Mutational analysis of a minibinder against coiled-coil domain-containing protein 103

The starting design was a helical minibinder of 63 residues, set against a helical surface of coiled-coil domain-containing protein 103 from Tetraselmis sp. GSL018. All structures and binding outcomes described here were computed, and none was measured.

Target sequence: MVPAWEFAADGRKRAPTQFSGGESALCSSAPREKPSSAGDFEREWRRNCKSANEKYGYLRLCGPELLKALFKVEVSAGVLSGILQAVDEAWLTFAAAADEGAGGSALEEADFVARALESIAASGRFSLTVRLVGADGKRAAGRILGNLEAAVAAAEAQRGGGLEDEQGAAPPPRSGASLTAENLSSLRKLYNV

Starting binder: MSPKEMLEEIKRLKKKYKDEDLREDLEFFEKILKRRIEEGESEARLRRMFKFYMSIFKARAAQ

The predicted pose of the binder on its target:
């Protein structure tokens, strides 16, 4: 085997044809699969989701229903803190991408975030775990919820000349029931922020 | 608005607002924006992210 001189200087894995004993499948980016358990989630989270964007994308792949099921019994403080920090860093980037064919509006992304936080807060022993996320986790949660509240307020202001002229004729909110001032207030209580 | 101008606007806002929570939010966003610029994010995506953040920030600042 001929060593080393064929690696890219920046540490990126180069085309695997120079390693010909391995196939290009080592470089393939097969779609990430949904976890079957909290343990599978944590393994993928720690080992393979390296950036906040990748971690947030993994949360989106799971969706609120699976997240609730995965953490039904409990969520560890480390995982919770990591989730809060990844969401805090990444969700606005995903919301801003709405016009590039990523699907959905910024409010749909905010709705996902609210639903995910609600699902995780439904875990067993959450009131204890949330107190252990540390200052970084608490700061992240506070910023997320403040930004969700501001996103709702900005959307309502944009519709301020709206459809009140008919009782109940206003279209239902496009975002789910979770993105309401009432639900965000409940989330602040659950997350102690 | 160019990425450089976006960063200068954040710096101006950090000087304008005395609320610590608002200043911390601006510092956090500035860090994210700088990282995306260094990663070569397109100017169009940076502009959309900045515009959306600013709408949220203005709503927070009005409260």
């Amino acid at each position: 085997m001929v060593p080393a001189w064929e690696f890219a200087a920046d540490g990126r894995k180069r085309a695997p044809t120079q390693f010909s004993g391995g196939e290009s499948a080592l470089c393939s980016s097969a779609p990430r699969e949904k976890p079957s358990s909290a343990g599978d989630f944590e393994r993928e989270w720690r080992r393979n989701c390296k950036s906040a964007n990748e971690k947030y994308g993994y949360l989106r792949l799971c969706g609120p229903e699976l997240l609730k099921a995965l953490f039904k019994v409990e969520v560890s403080a480390g995982v919770l803190s990591g989730i809060l920090q990844a969401v805090d860093e990444a969700w606005l980037t995903f919301a801003a991408a709405a016009d590039e064919g990523a699907g959905g509006s910024a409010l749909e992304e905010a709705d996902f975030v609210a639903r995910a936080l609600e699902s995780i807060a439904a875990s067993g022993r959450f009131s204890l775990t949330v107190r252990l996320v540390g200052a970084d986790g608490k700061r992240a949660a506070g910023r997320i919820l403040g930004n969700l509240e501001a996103a709702v307020a900005a959307a309502e202001a944009q519709r301020g000349g709206g459809l009140e002229d008919e009782q109940g004729a206003a279209p239902p909110p496009r975002s789910g029931a979770s993105l309401t001032a009432e639900n965000l207030s409940s989330l602040r209580k659950l997350y102690n922020v | 608005m160019s990425p450089k101008e976006m960063l200068e606007e954040i710096k101006r806002l950090k000087k304008k607002y005395k609320d610590e929570d608002l200043r911390e939010d601006l510092e956090f966003f500035e860090k994210i924006l700088k990282r995306r610029i260094e990663e070569g994010e397109s100017e169009a995506r940076l502009r959309r992210m900045f515009k959306f953040y600013m709408s949220i920030f203005k709503a927070r600042a009005a409260q």

The binder's second helix supplied mixed polar and nonpolar contacts. F28 lay against target D88, E89 and R143, and I32 against E89. D25 and R35 formed salt bridges with target R143 and E89, respectively, and R36 hydrogen-bonded to target N53. The third helix covered a more hydrophobic stretch, with R48 and M49 near target A96, F52 on W91, L92, A95 and A106, and I56, A59 and R60 around A150. Each trial mutated the incumbent, the best design up to that point. Mutations always refer to the binder.

Trial 1. E24Y/F28Y severely underperformed the starting design in silico. In the second helix, E24 had grazed target R143, while F28 had rested on D88, E89 and R143. The variant could not be placed reliably, so its contacts were unknown. An added hydroxyl at the closely packed position 28 may have been hard to accommodate, although the tyrosine at 24 could also have been responsible.

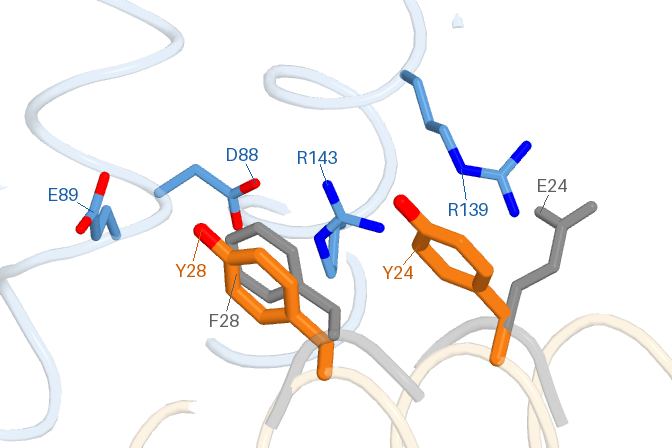
F28Y and E24Y near target D88, E89, R139 and R143, with old side chains in gray, new ones in orange and target residues in blue. The close-ups each come from a single predicted structure, whose polar contacts are dashed; a bond that most other predictions lack is treated as absent in the text.

Trial 2. I32Y/R60A was predicted to be strongly deleterious, and the model settled on no trustworthy binding mode. I32 had contacted target E89, and R60 had contacted A150. A bulky ring might have crowded the first site, and alanine might have been too short for the second.

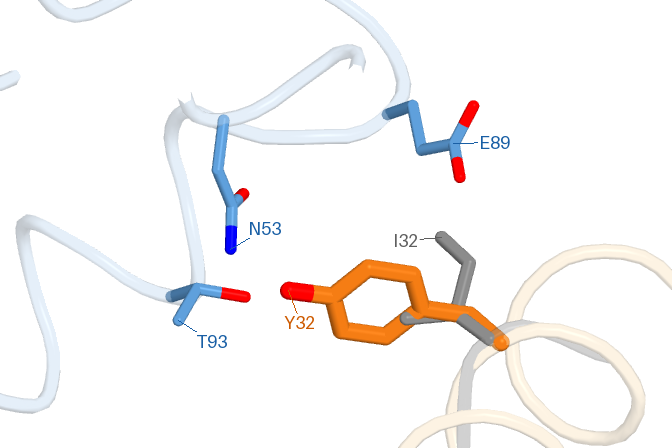
I32Y, superimposed on the earlier pose, with target N53, E89 and T93.

Trial 3. S55R/I56L was predicted to bind better and became the incumbent. In the third helix, S55 had only brushed target A154, whereas arginine reached a salt bridge with D99 and a hydrogen bond with Q158. L56 kept the isoleucine's contacts with target N147, A150 and A151 and added W91, suggesting that its later branch point suited this hydrophobic patch. Binder E24 also paired with target R139. Either mutation could have supplied the gain.

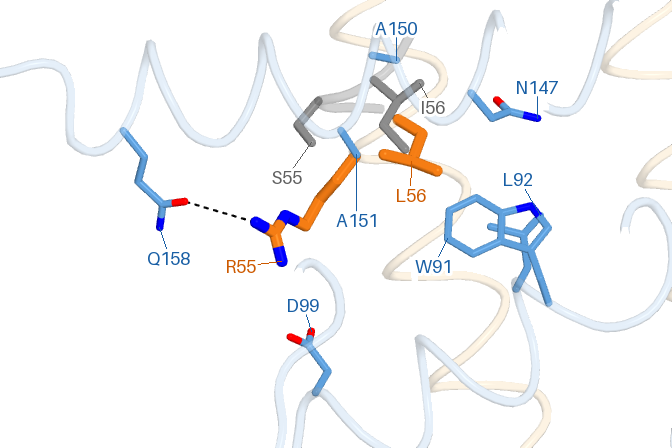
I56L and S55R with target W91, D99, N147, A150, A151 and Q158.

Trial 4. E24D/K51R/F52L outperformed the incumbent in silico and replaced it. The shorter acid at 24 switched its salt bridge from target R139 to R143. L52 gave up target W91 but gained A96 and retained L92, A95 and A106, plausibly a good fit to this alanine-rich surface. Neither lysine nor arginine at 51 made a persistent contact. Elsewhere, binder D25 hydrogen-bonded to target N147 and Y53 settled against L92, while R55 was left with only glancing contacts. The mutations' separate contributions were unresolved.

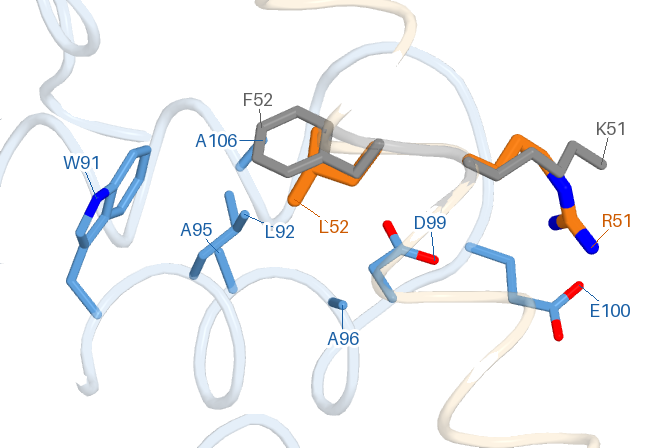
F52L and K51R with target W91, L92, A95, A96, E100 and A106.

Trial 5. D25E/R36D/R60Y produced a large predicted loss. E25 lay against target R143 instead of bonding to N147, D36 exchanged a hydrogen bond to N53 for one to T93, and Y60 stayed on G146 as arginine had. The binder shifted, losing the salt bridges of its D24 and R35 and the contact between L52 and target A96. Placing a negative charge at 36, near the acidic target E89, was one possible cause.

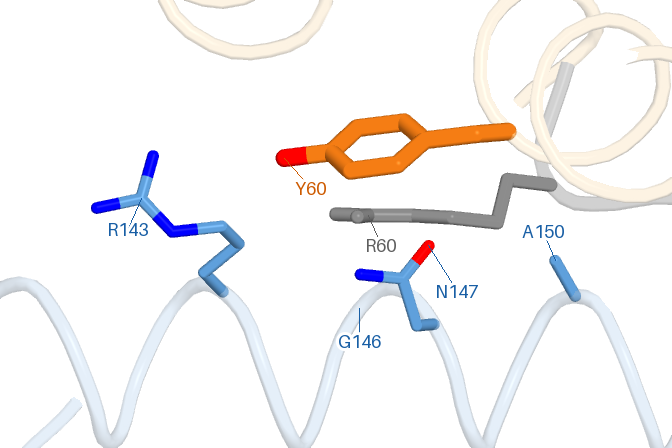
R60Y with target R143, G146, N147 and A150.

Trial 6. R36L/R55V was predicted to be neutral, and the incumbent was retained. L36 could not make the hydrogen bond to target N53 and only skimmed T93, while V55, like the arginine, had little contact with A154. Binder R45 gained target A97, but the polar links of D24 and D25 disappeared. Neither arginine appeared indispensable.

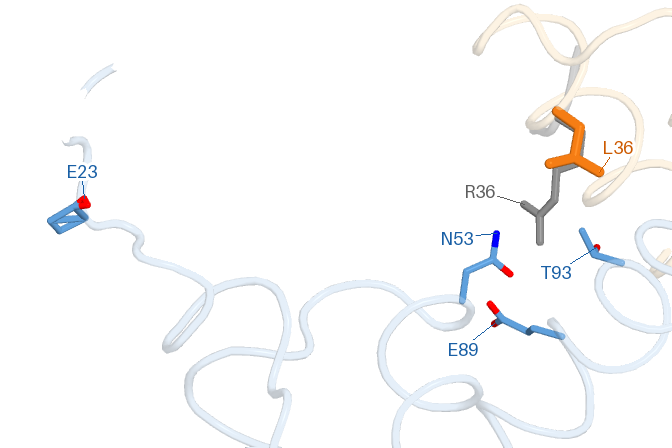
R36L with target E23, N53, E89 and T93.

Trial 7. L52M/Y53F was less likely to bind, by the model. In the third helix, M52 kept target L92, A95 and A96 but traded A106 for D99, and F53 largely withdrew from L92. Binder R55 recovered its salt bridge to D99, while D25 lost its bond to N147. Poorer hydrophobic packing may have outweighed the regained charge pair.

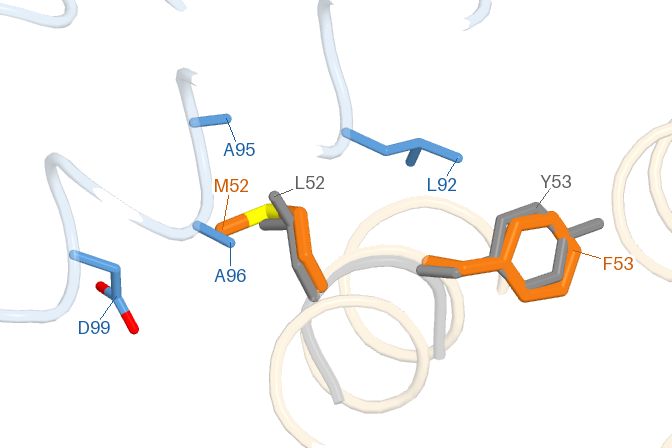
L52M and Y53F with target L92, A95, A96 and D99, the old binder superimposed on the new pose.

Trial 8. D24E/Y53I was predicted to bind much worse. Glutamate at 24 lost the salt bridge to target R143 and merely grazed R139, and I53 no longer held L92. Binder F29 gained target N147, but D25 released it, and F28 and I32 both left E89. Since earlier incumbents had carried E24, removal of the ring at 53 seemed the likelier cause, although it was not tested alone.

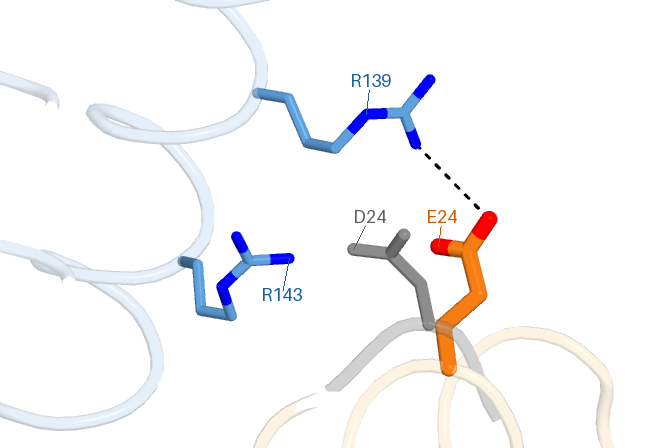
D24E with target R139 and R143.

Trial 9. For F29V/R55I, the predicted loss was large. F29, in the second helix, had rested on target L92, which valine failed to reach. I55 remained peripheral, just touching A154. Binder L56 picked up L92, and D25 lost its hydrogen bond. Because valine at 55 had been tolerated, the missing phenylalanine was the more probable explanation.

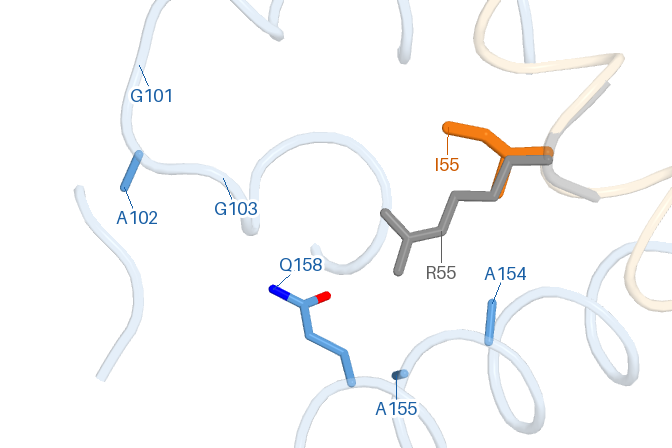
R55I with target G103, A154, A155 and Q158.

Trial 10. F28E/R35V was far less likely to bind, by the model, and gave no dependable complex. The mutations removed both the ring lying on target D88, E89 and R143 and the arginine paired with E89. Introducing a carboxylate beside target acids while deleting a positive charge would be expected to cause repulsion.

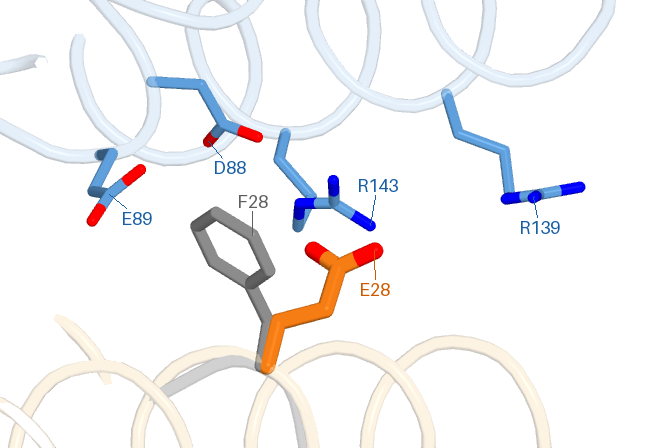
F28E, superimposed on the earlier pose, with target D88, E89, R139 and R143.

Trial 11. I32V/L52R underperformed in silico by a wide margin. V32 still contacted target E89. R52 kept A95 and A96 and formed a salt bridge with D99, but abandoned L92 and A106. As the binder moved, its F28 slid from E89 to L92, R36 paired with E89, and D24 and D25 lost their polar partners. A charged side chain was probably ill suited to the nonpolar site at 52.

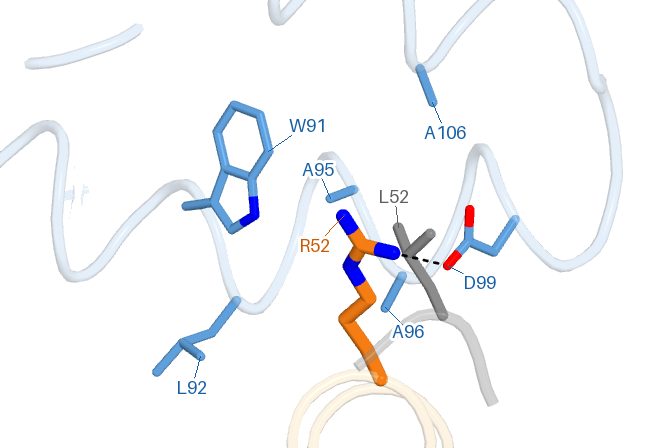
L52R with target W91, L92, A95, A96, D99 and A106.

Trial 12. L52V/R55L was predicted to bind about as well as the incumbent and was not adopted. V52 lost target A95 and A96 but held L92 and A106, and L55 made firmer contact with A154 than arginine had. Binder M49 and R48 engaged A96, the latter through a hydrogen bond to its backbone, perhaps compensating for the smaller side chain at 52.

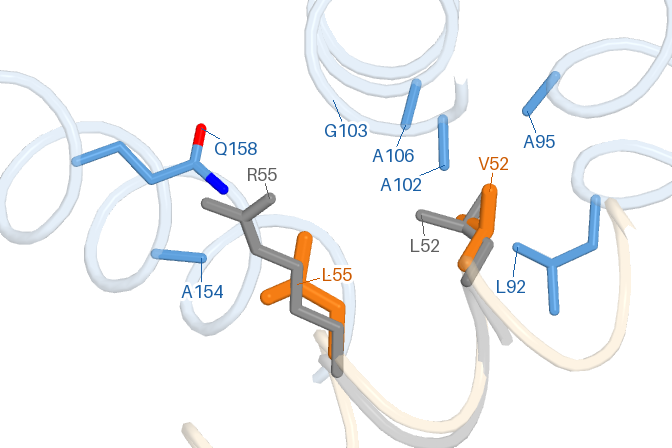
L52V and R55L with target L92, A95, A106, A154 and Q158.

Trial 13. D25S/E41R was predicted to be beneficial and was carried forward. Serine gave up the hydrogen bond to target N147 and found no lasting partner. At loop position 41, where glutamate had made no stable contact, arginine only lightly touched target N53 and T93. These contacts did not explain the gain. A more positive binder may have better complemented the site's acidic residues.

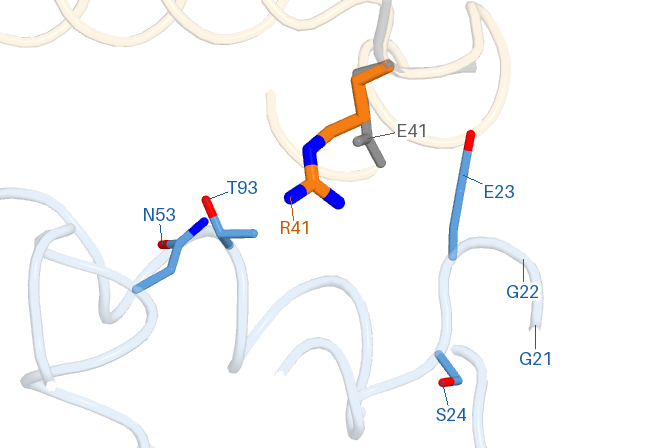
E41R with target E23, S24, N53 and T93.

Trial 14. F29Y/M49I underperformed the new incumbent in silico. Y29 exchanged contact with target L92 for a hydrogen bond to N147, and I49 kept T93 and A96 but also lost L92. Binder L56 moved from W91 toward L92 and N147, L52 left A106, and R60 gained A150. The new hydrogen bond apparently did not repay the disturbed hydrophobic packing.

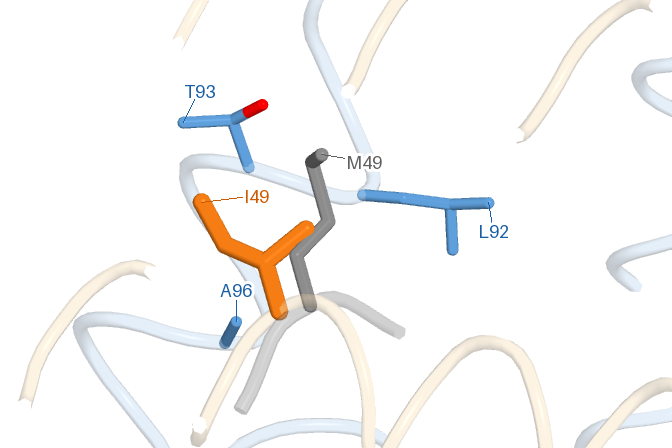
M49I with target L92, T93 and A96.

Trial 15. F29Y/R36E was predicted to bind far worse. Y29 again left target L92 for N147. R36 had hydrogen-bonded to target N53, T93 and the backbone of E89, whereas glutamate only brushed N53 and T93. Binder F28 lost E89, and M49 lost L92 and T93, despite new contacts from R45, L56 and A59. Alongside trials 5 and 6, this suggested that an acid at 36 was more harmful than the absence of arginine.

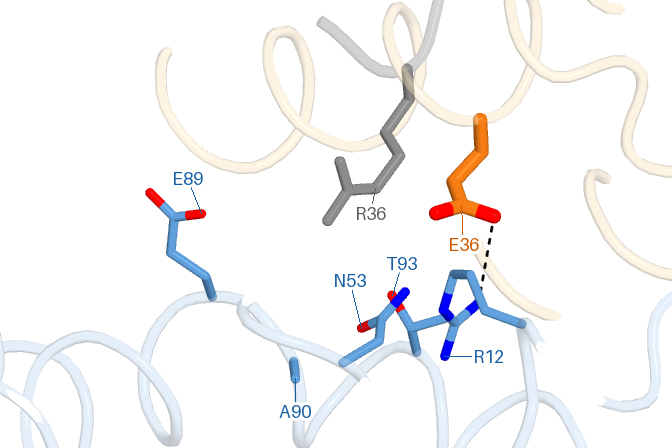
R36E with target R12, N53, E89, A90 and T93.

The best design was that of trial 13, carrying E24D/D25S/E41R/K51R/F52L/S55R/I56L. It was predicted to bind far better than the start, and its interface was modelled with confidence.

Final binder: MSPKEMLEEIKRLKKKYKDEDLRDSLEFFEKILKRRIEEGRSEARLRRMFRLYMRLFKARAAQ

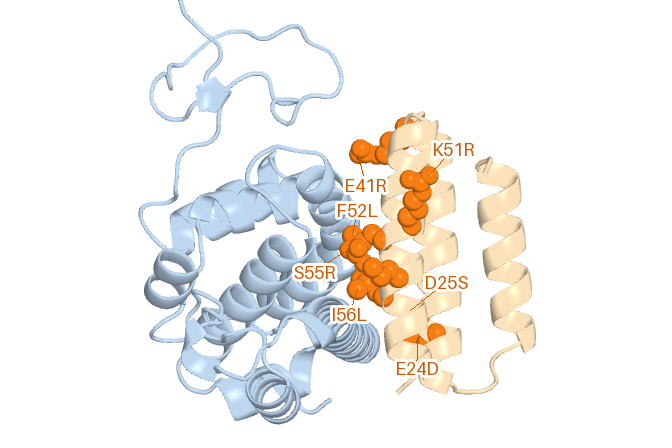
The final complex, with the target in pale blue, the binder in pale orange and side chains that differ from the start as orange spheres.

Overall, the predictions favored nonpolar coverage of target L92 and its surroundings by binder F29, M49 and Y53, together with a compact aliphatic residue at 52, leucine or possibly valine. L56 and A59 extended this coverage over target W91, A150, A151 and A154. At the charged end of the site, they favored F28 and I32 against target E89, flanked by D24 paired with R143, R35 paired with E89, and R36 as a hydrogen-bond donor. Position 55 was comparatively permissive, and the hydrogen bond from 25 was dispensable. Because mutations were always tested in combination, these assignments remain inferences. The predictions argued against acids at 28 or 36, a charge at 52, tyrosine at 28 or 32, small side chains at 29 or 53, and giving up packing on target L92 for a new polar contact.